A minibinder against a Nocardia terpenica carrier domain

The target was a carrier domain-containing protein from Nocardia terpenica, and the sequence used may represent just one domain of it.

Target sequence: MSDSVEPGADVVAWHITESWRRALGVPEIADDDDFFELGGNSLLVTRIVSYLRRELQVEVEMLQVFDTSCFGEFRSVVEESVARSKESAHER

The site of interest on the target comprised Phe36, Ser42, Leu43, Thr46, Met62, Leu63, Phe66 and Asp67 in helices, together with Gly40, Asn41, Glu59 and Glu61 in loops. It thus mixed greasy side chains with small polar and acidic ones. The binder was a helical miniprotein of 87 residues.

Starting design: SARERLLAKVDSMHDYMREKGLYAESHRGVVEELFSLLRQAVAAGSEEEAMRILDEVARKLAGSGLPEKARMMIEALIIKSEQFAAQ

However reasonable they may seem, the structures and binding effects described here were all computed, and none was measured. The starting design, which could not be placed on the target with confidence, served as the initial running best.

Trial 1. Isoleucine 79, in the binder's fourth helix, was changed to methionine. With no dependable model of the complex, Ile79 had no known partners. The variant was a poorer predicted binder and was dropped. Its position on the target was also uncertain, so the effect of trading a branched side chain for a flexible one could not be traced to any contact.

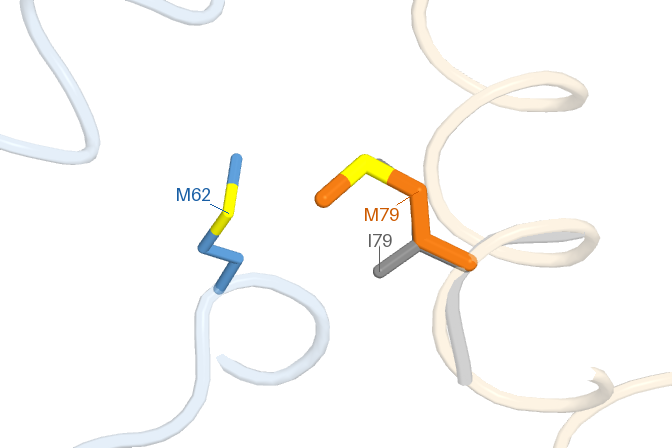
Isoleucine 79 to methionine near target Met62, with the old binder laid onto the new pose; in the close-ups the old side chain is gray, the new one orange and target residues blue. Dashes in these pictures mark polar contacts in a single prediction; the text goes by what most predictions agree on, which may be fewer bonds.

Trial 2. Glutamate 75 of the same helix, also without assignable contacts, was changed to leucine. This was predicted to be deleterious. Replacing a charge with a hydrophobic group did not settle the binder on the target, and the starting design stayed the running best.

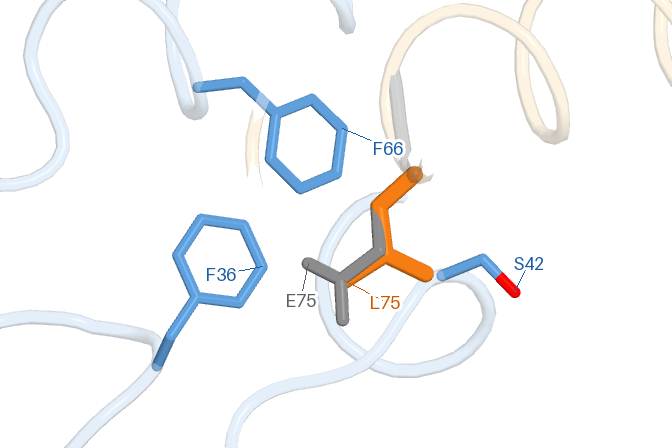
Glutamate 75 to leucine with target Phe36, Ser42 and Phe66, the old binder laid onto the new pose.

Trial 3. The binder's methionine 72, a fourth-helix residue whose partners were unknown, became glutamate. A poorer predicted binder resulted, again without a trustworthy pose. A carboxylate is costly to bury, but there was no telling whether that mattered here.

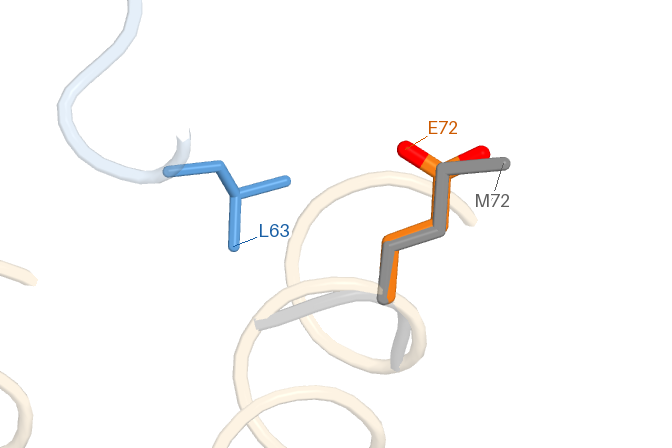
Methionine 72 to glutamate beside target Leu63, the old binder laid onto the new pose.

Trial 4. Lysine 69, early in the binder's fourth helix and with no established contacts, was changed to alanine. Removing the long, positively charged side chain was predicted to be deleterious. The complex remained too ill defined to show why.

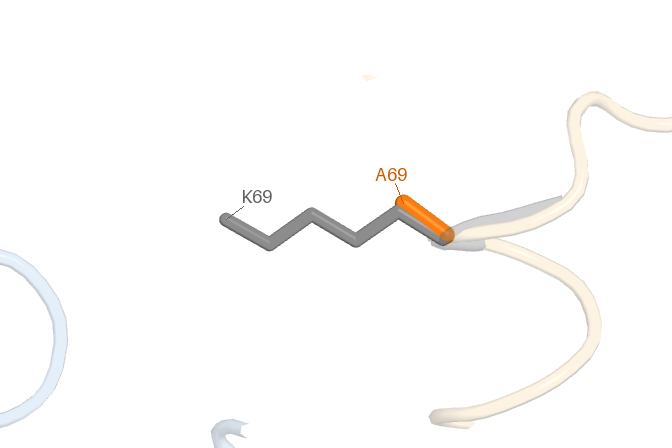
Lysine 69 to alanine, the old binder laid onto the new pose, with no target residue near enough to draw.

Trial 5. Methionine 72, still without known partners, was next changed to serine. This variant was a poorer predicted binder than the running best and had no reliable placement. As with glutamate, giving up hydrophobic surface may have been the cost, though no contacts could confirm it.

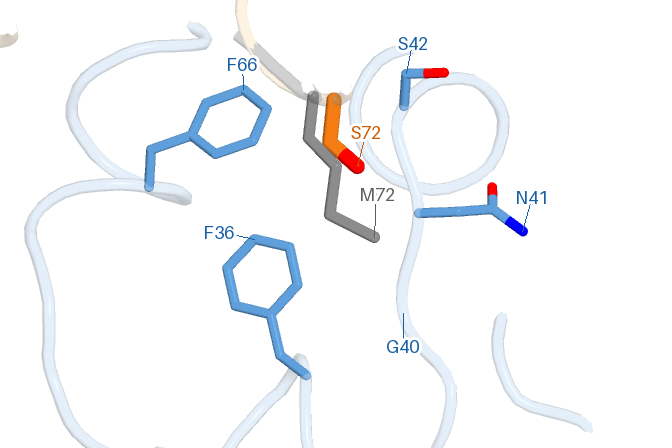
Methionine 72 to serine with target Phe36, Gly40, Asn41, Ser42 and Phe66.

Trial 6. Alanine 76 of the binder's fourth helix, whose target neighbours were undetermined, was changed to tyrosine. The prediction was that this would be deleterious. A ring needs far more room than a methyl group, but the pose was too doubtful to establish crowding.

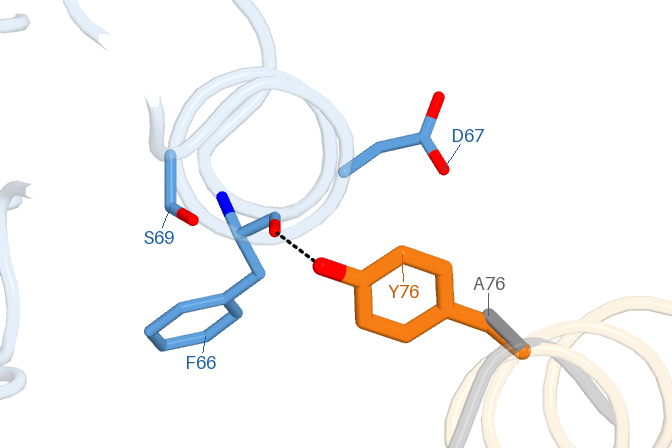
Alanine 76 to tyrosine with target Phe66, Asp67 and Ser69, the old binder laid onto the new pose.

Trial 7. Isoleucine 79, with its contacts still undefined, was changed to valine, which keeps the branch but is one carbon smaller. The result was a poorer predicted binder with no credible pose. Neither substitute at this position had matched isoleucine.

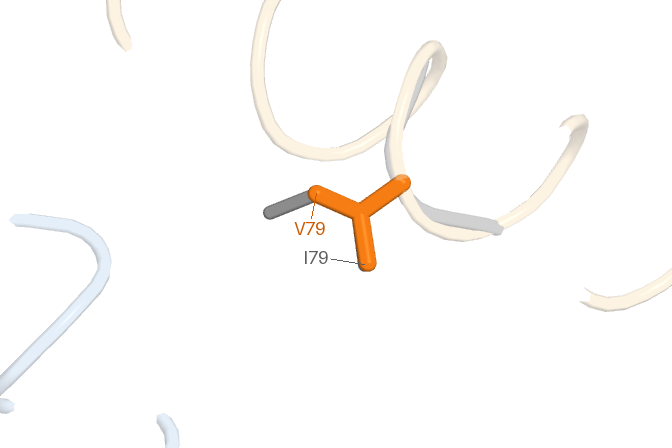
Isoleucine 79 to valine, the old binder laid onto the new pose, with no target residue in drawing range.

Trial 8. The binder's lysine 69, as yet unpaired with any target residue, was changed to tyrosine. Like alanine before it, the aromatic residue was predicted to be deleterious. The binder's placement stayed unresolved, leaving no structural explanation.

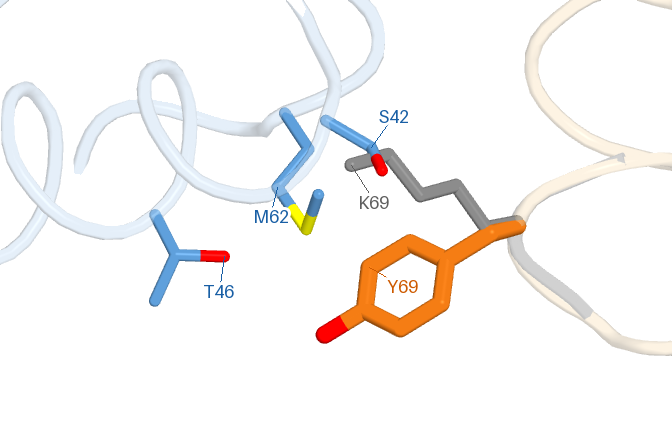
Lysine 69 to tyrosine with target Ser42, Thr46 and Met62, the old binder laid onto the new pose.

Trial 9. Lysine 9, in the binder's first helix and without identifiable contacts, was changed to arginine. This kept the positive charge and enlarged the end of the side chain. The variant was a poorer predicted binder, still lacking a convincing pose, and was set aside.

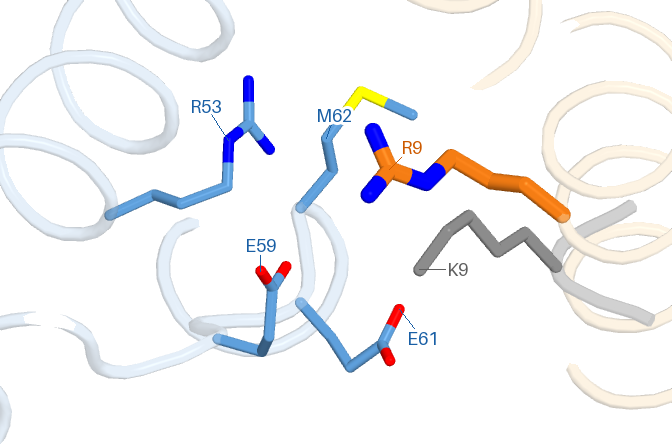
Lysine 9 to arginine with target Arg53, Glu59, Glu61 and Met62.

Trial 10. The same lysine 9, its partners still unknown, was changed to serine. This design was a far better predicted binder and became the running best. It now had a defined position on the target, yet Ser9 only grazed target Glu61, too little to explain the gain. Since lysine and arginine both fared worse, a long, positively charged side chain here may have hindered the binder's approach, despite the nearby acid.

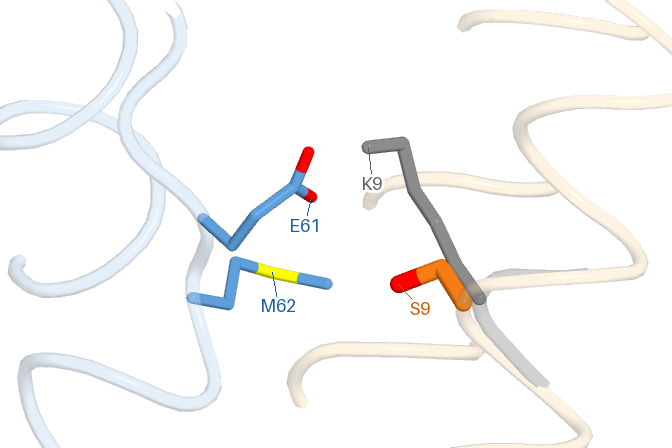
Lysine 9 to serine with target Glu61 and Met62.

Trial 11. With Ser9 carried forward, methionine 72 was changed to tyrosine. Met72 had rested against target Phe36, Asn41 and Phe66, while its backbone hydrogen bonded to target Ser42. The change was predicted to be deleterious and was not kept. Tyr72 retained all these partners, and binder Lys80 gained contact with target Thr46, so the contacts did not account for the decline. Taken with glutamate and serine, the result suggested that a flexible, nonpolar chain best suited this aromatic patch.

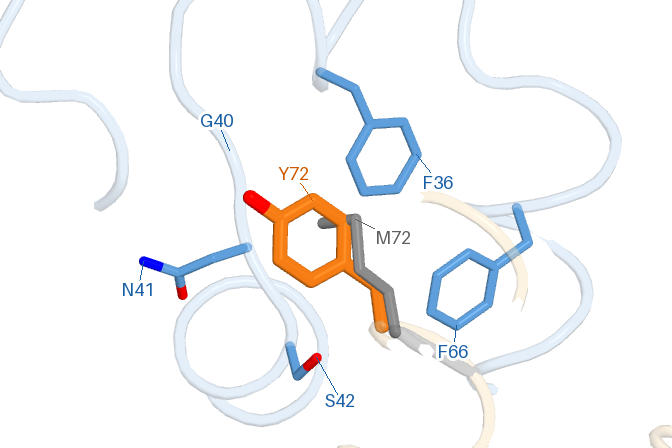
Methionine 72 to tyrosine with target Phe36, Gly40, Asn41, Ser42 and Phe66.

Trial 12. Tyrosine 16, in the binder's first helix, was changed to valine. The tyrosine had lain against target Leu63 and Asp67 and hydrogen bonded to the latter. A far poorer predicted binder resulted. Val16 reached only Leu63. Binder Lys20 formed a salt bridge with Asp67 and binder Leu77 met target Met62, but these did not compensate. Valine probably lacked both the reach and the hydroxyl needed to span a greasy residue and an acidic one.

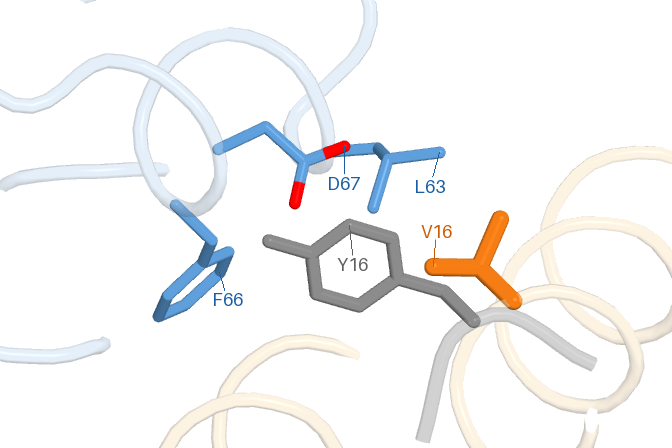
Tyrosine 16 to valine with target Leu63, Phe66 and Asp67.

Trial 13. Lysine 80, which leaned on target Met62 from the binder's fourth helix, was changed to alanine. The change was predicted to be beneficial, and the running best now carried both Ser9 and Ala80. Ala80 still touched Met62, although binder Ala76 no longer did. A small, helix-favoring side chain may have served this nonpolar neighbour without bringing a charge alongside it.

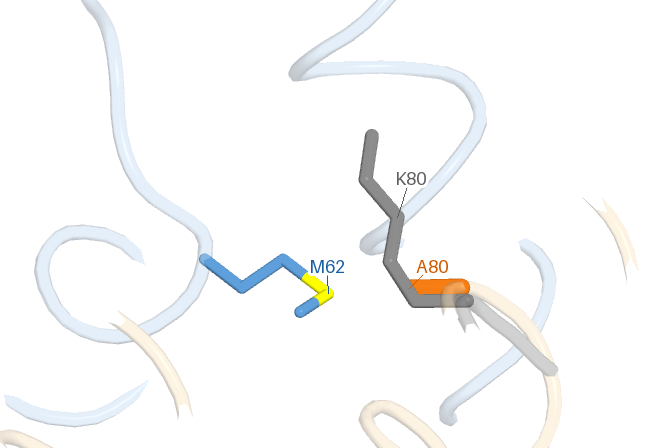
Lysine 80 to alanine beside target Met62.

Trial 14. Leucine 77 of the binder's fourth helix, which only brushed target Met62, was changed to phenylalanine. This was predicted to be strongly deleterious. Phe77 made fuller contact with Met62, and Ala76 regained it. However, binder Met13 lost Met62, and binder Lys69 lost both its packing against target Phe66 and its hydrogen bond to that residue's backbone. The ring seemed to have won a local contact by disturbing the wider fit.

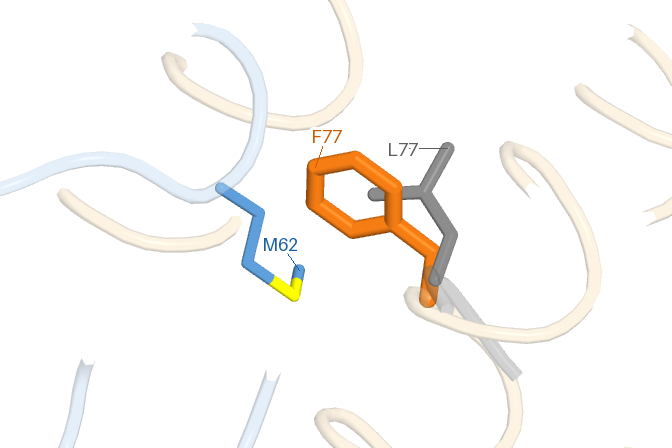
Leucine 77 to phenylalanine beside target Met62.

Trial 15. Valine 57, in the binder's third helix, had no lasting contact with the target and was changed to alanine. The substitution was predicted to be about neutral, and the running best stood. Ala57 also stayed clear of the target, though binder Glu75 added packing against target Ser42. A small change away from the interface was presumably easy to absorb.

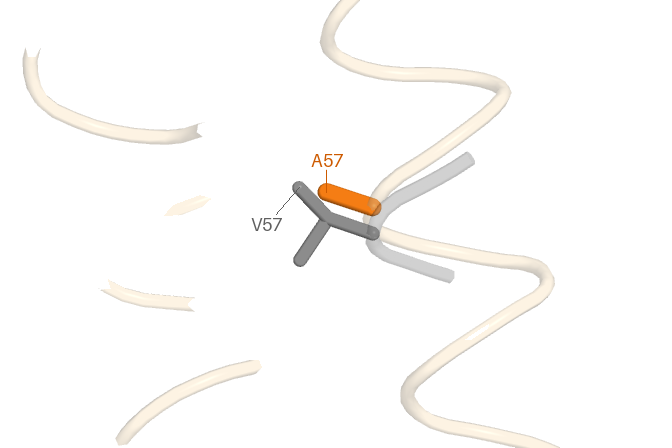
Valine 57 to alanine, with no target residue close enough to draw.

Trial 16. Isoleucine 79 was again changed to methionine, now in the design carrying Ser9 and Ala80, where Ile79 sat against target Ser42, Leu43 and Thr46. Once more the variant was a poorer predicted binder. Met79 kept Leu43 and Thr46 but lost Ser42, while Ala76 returned to target Met62. Given the earlier valine result, both the size and the branched shape of isoleucine probably mattered.

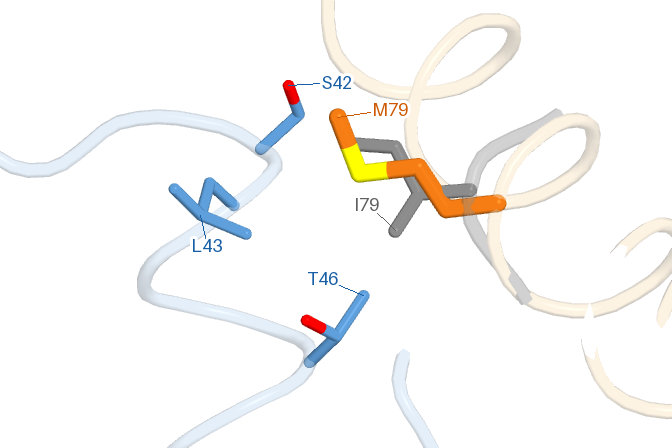
Isoleucine 79 to methionine with target Ser42, Leu43 and Thr46.

Trial 17. Methionine 13, which extended from the binder's first helix across target Met62, Leu63 and Phe66, was changed to asparagine. The variant was a much poorer predicted binder. Asn13 touched only Leu63. The shorter, polar amide was likely unable to cover this hydrophobic cluster, and costly to strip of water.

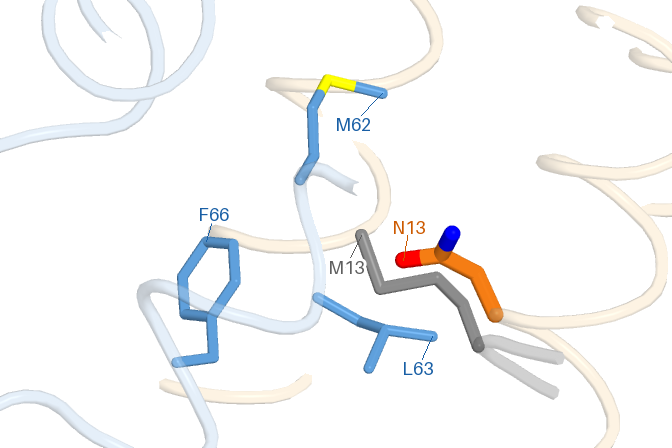
Methionine 13 to asparagine with target Met62, Leu63 and Phe66.

Trial 18. Tyrosine 16, with its packing against target Leu63 and Asp67 and its hydrogen bond to Asp67, was changed to leucine. This was predicted to be deleterious, though less so than valine. Leu16 touched both residues but could not form the hydrogen bond, and binder Lys20 again paired with Asp67. The series from tyrosine to leucine to valine suggested that reach and hydrogen bonding each contributed.

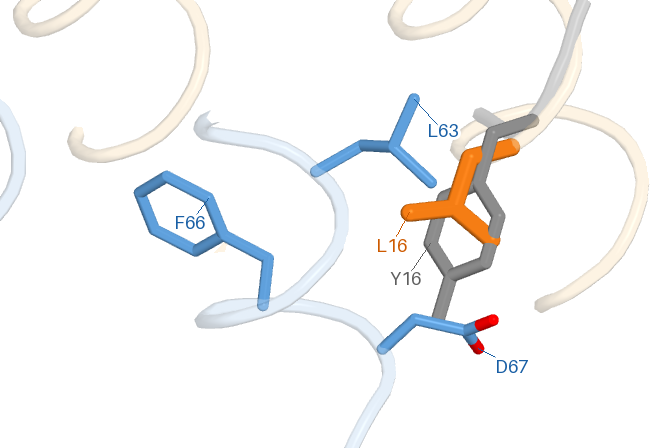
Tyrosine 16 to leucine with target Leu63, Phe66 and Asp67.

The best design overall was that of trial 13, which combined lysine 9 to serine with lysine 80 to alanine. It was a far better predicted binder than the starting design, and its interface was modelled with confidence.

Final design: SARERLLASVDSMHDYMREKGLYAESHRGVVEELFSLLRQAVAAGSEEEAMRILDEVARKLAGSGLPEKARMMIEALIIASEQFAAQ

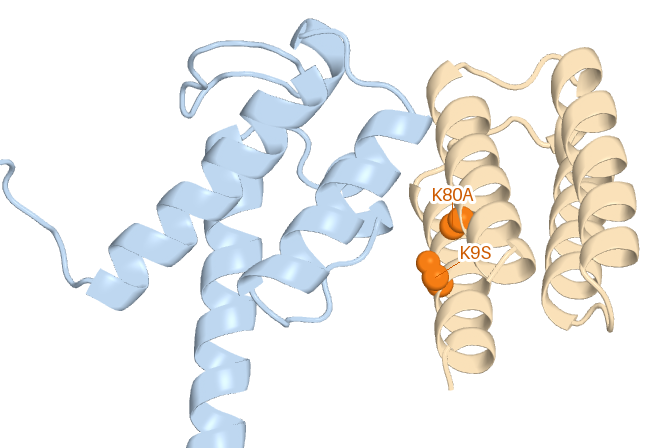
The whole final complex, with the target in pale blue, the binder in pale orange and the side chains that differ from the start as orange spheres.

The predictions favored a binder whose first and fourth helices covered the target's hydrophobic surface. Target Phe66 was central, meeting binder Met13, Lys69, Met72, Met73 and Ala76. Long, flexible nonpolar side chains were preferred at binder position 13, across target Met62, Leu63 and Phe66, and at 72, against Phe36, Asn41 and Phe66. Branched isoleucine suited position 79, over target Ser42, Leu43 and Thr46.

Polar contacts bordered this core. The predictions favored tyrosine at 16 for packing on target Leu63 while hydrogen bonding to Asp67. Binder Lys69 bonded to the backbone of target Phe66, and Glu75 and the backbone of Met72 bonded to target Ser42. Replacements at 69, 75 and 76 were tested only without a reliable pose, so those preferences were less certain.

Small residues were favored at binder positions 9 and 80, beside target Glu61 and Met62 respectively. The predictions argued against long, positively charged side chains there, against polar residues at 13 or 72, against aliphatic residues at 16, and against aromatic rings at 72, 76 or 77. An added contact did not by itself make a better predicted binder, least of all when established contacts were lost along with it.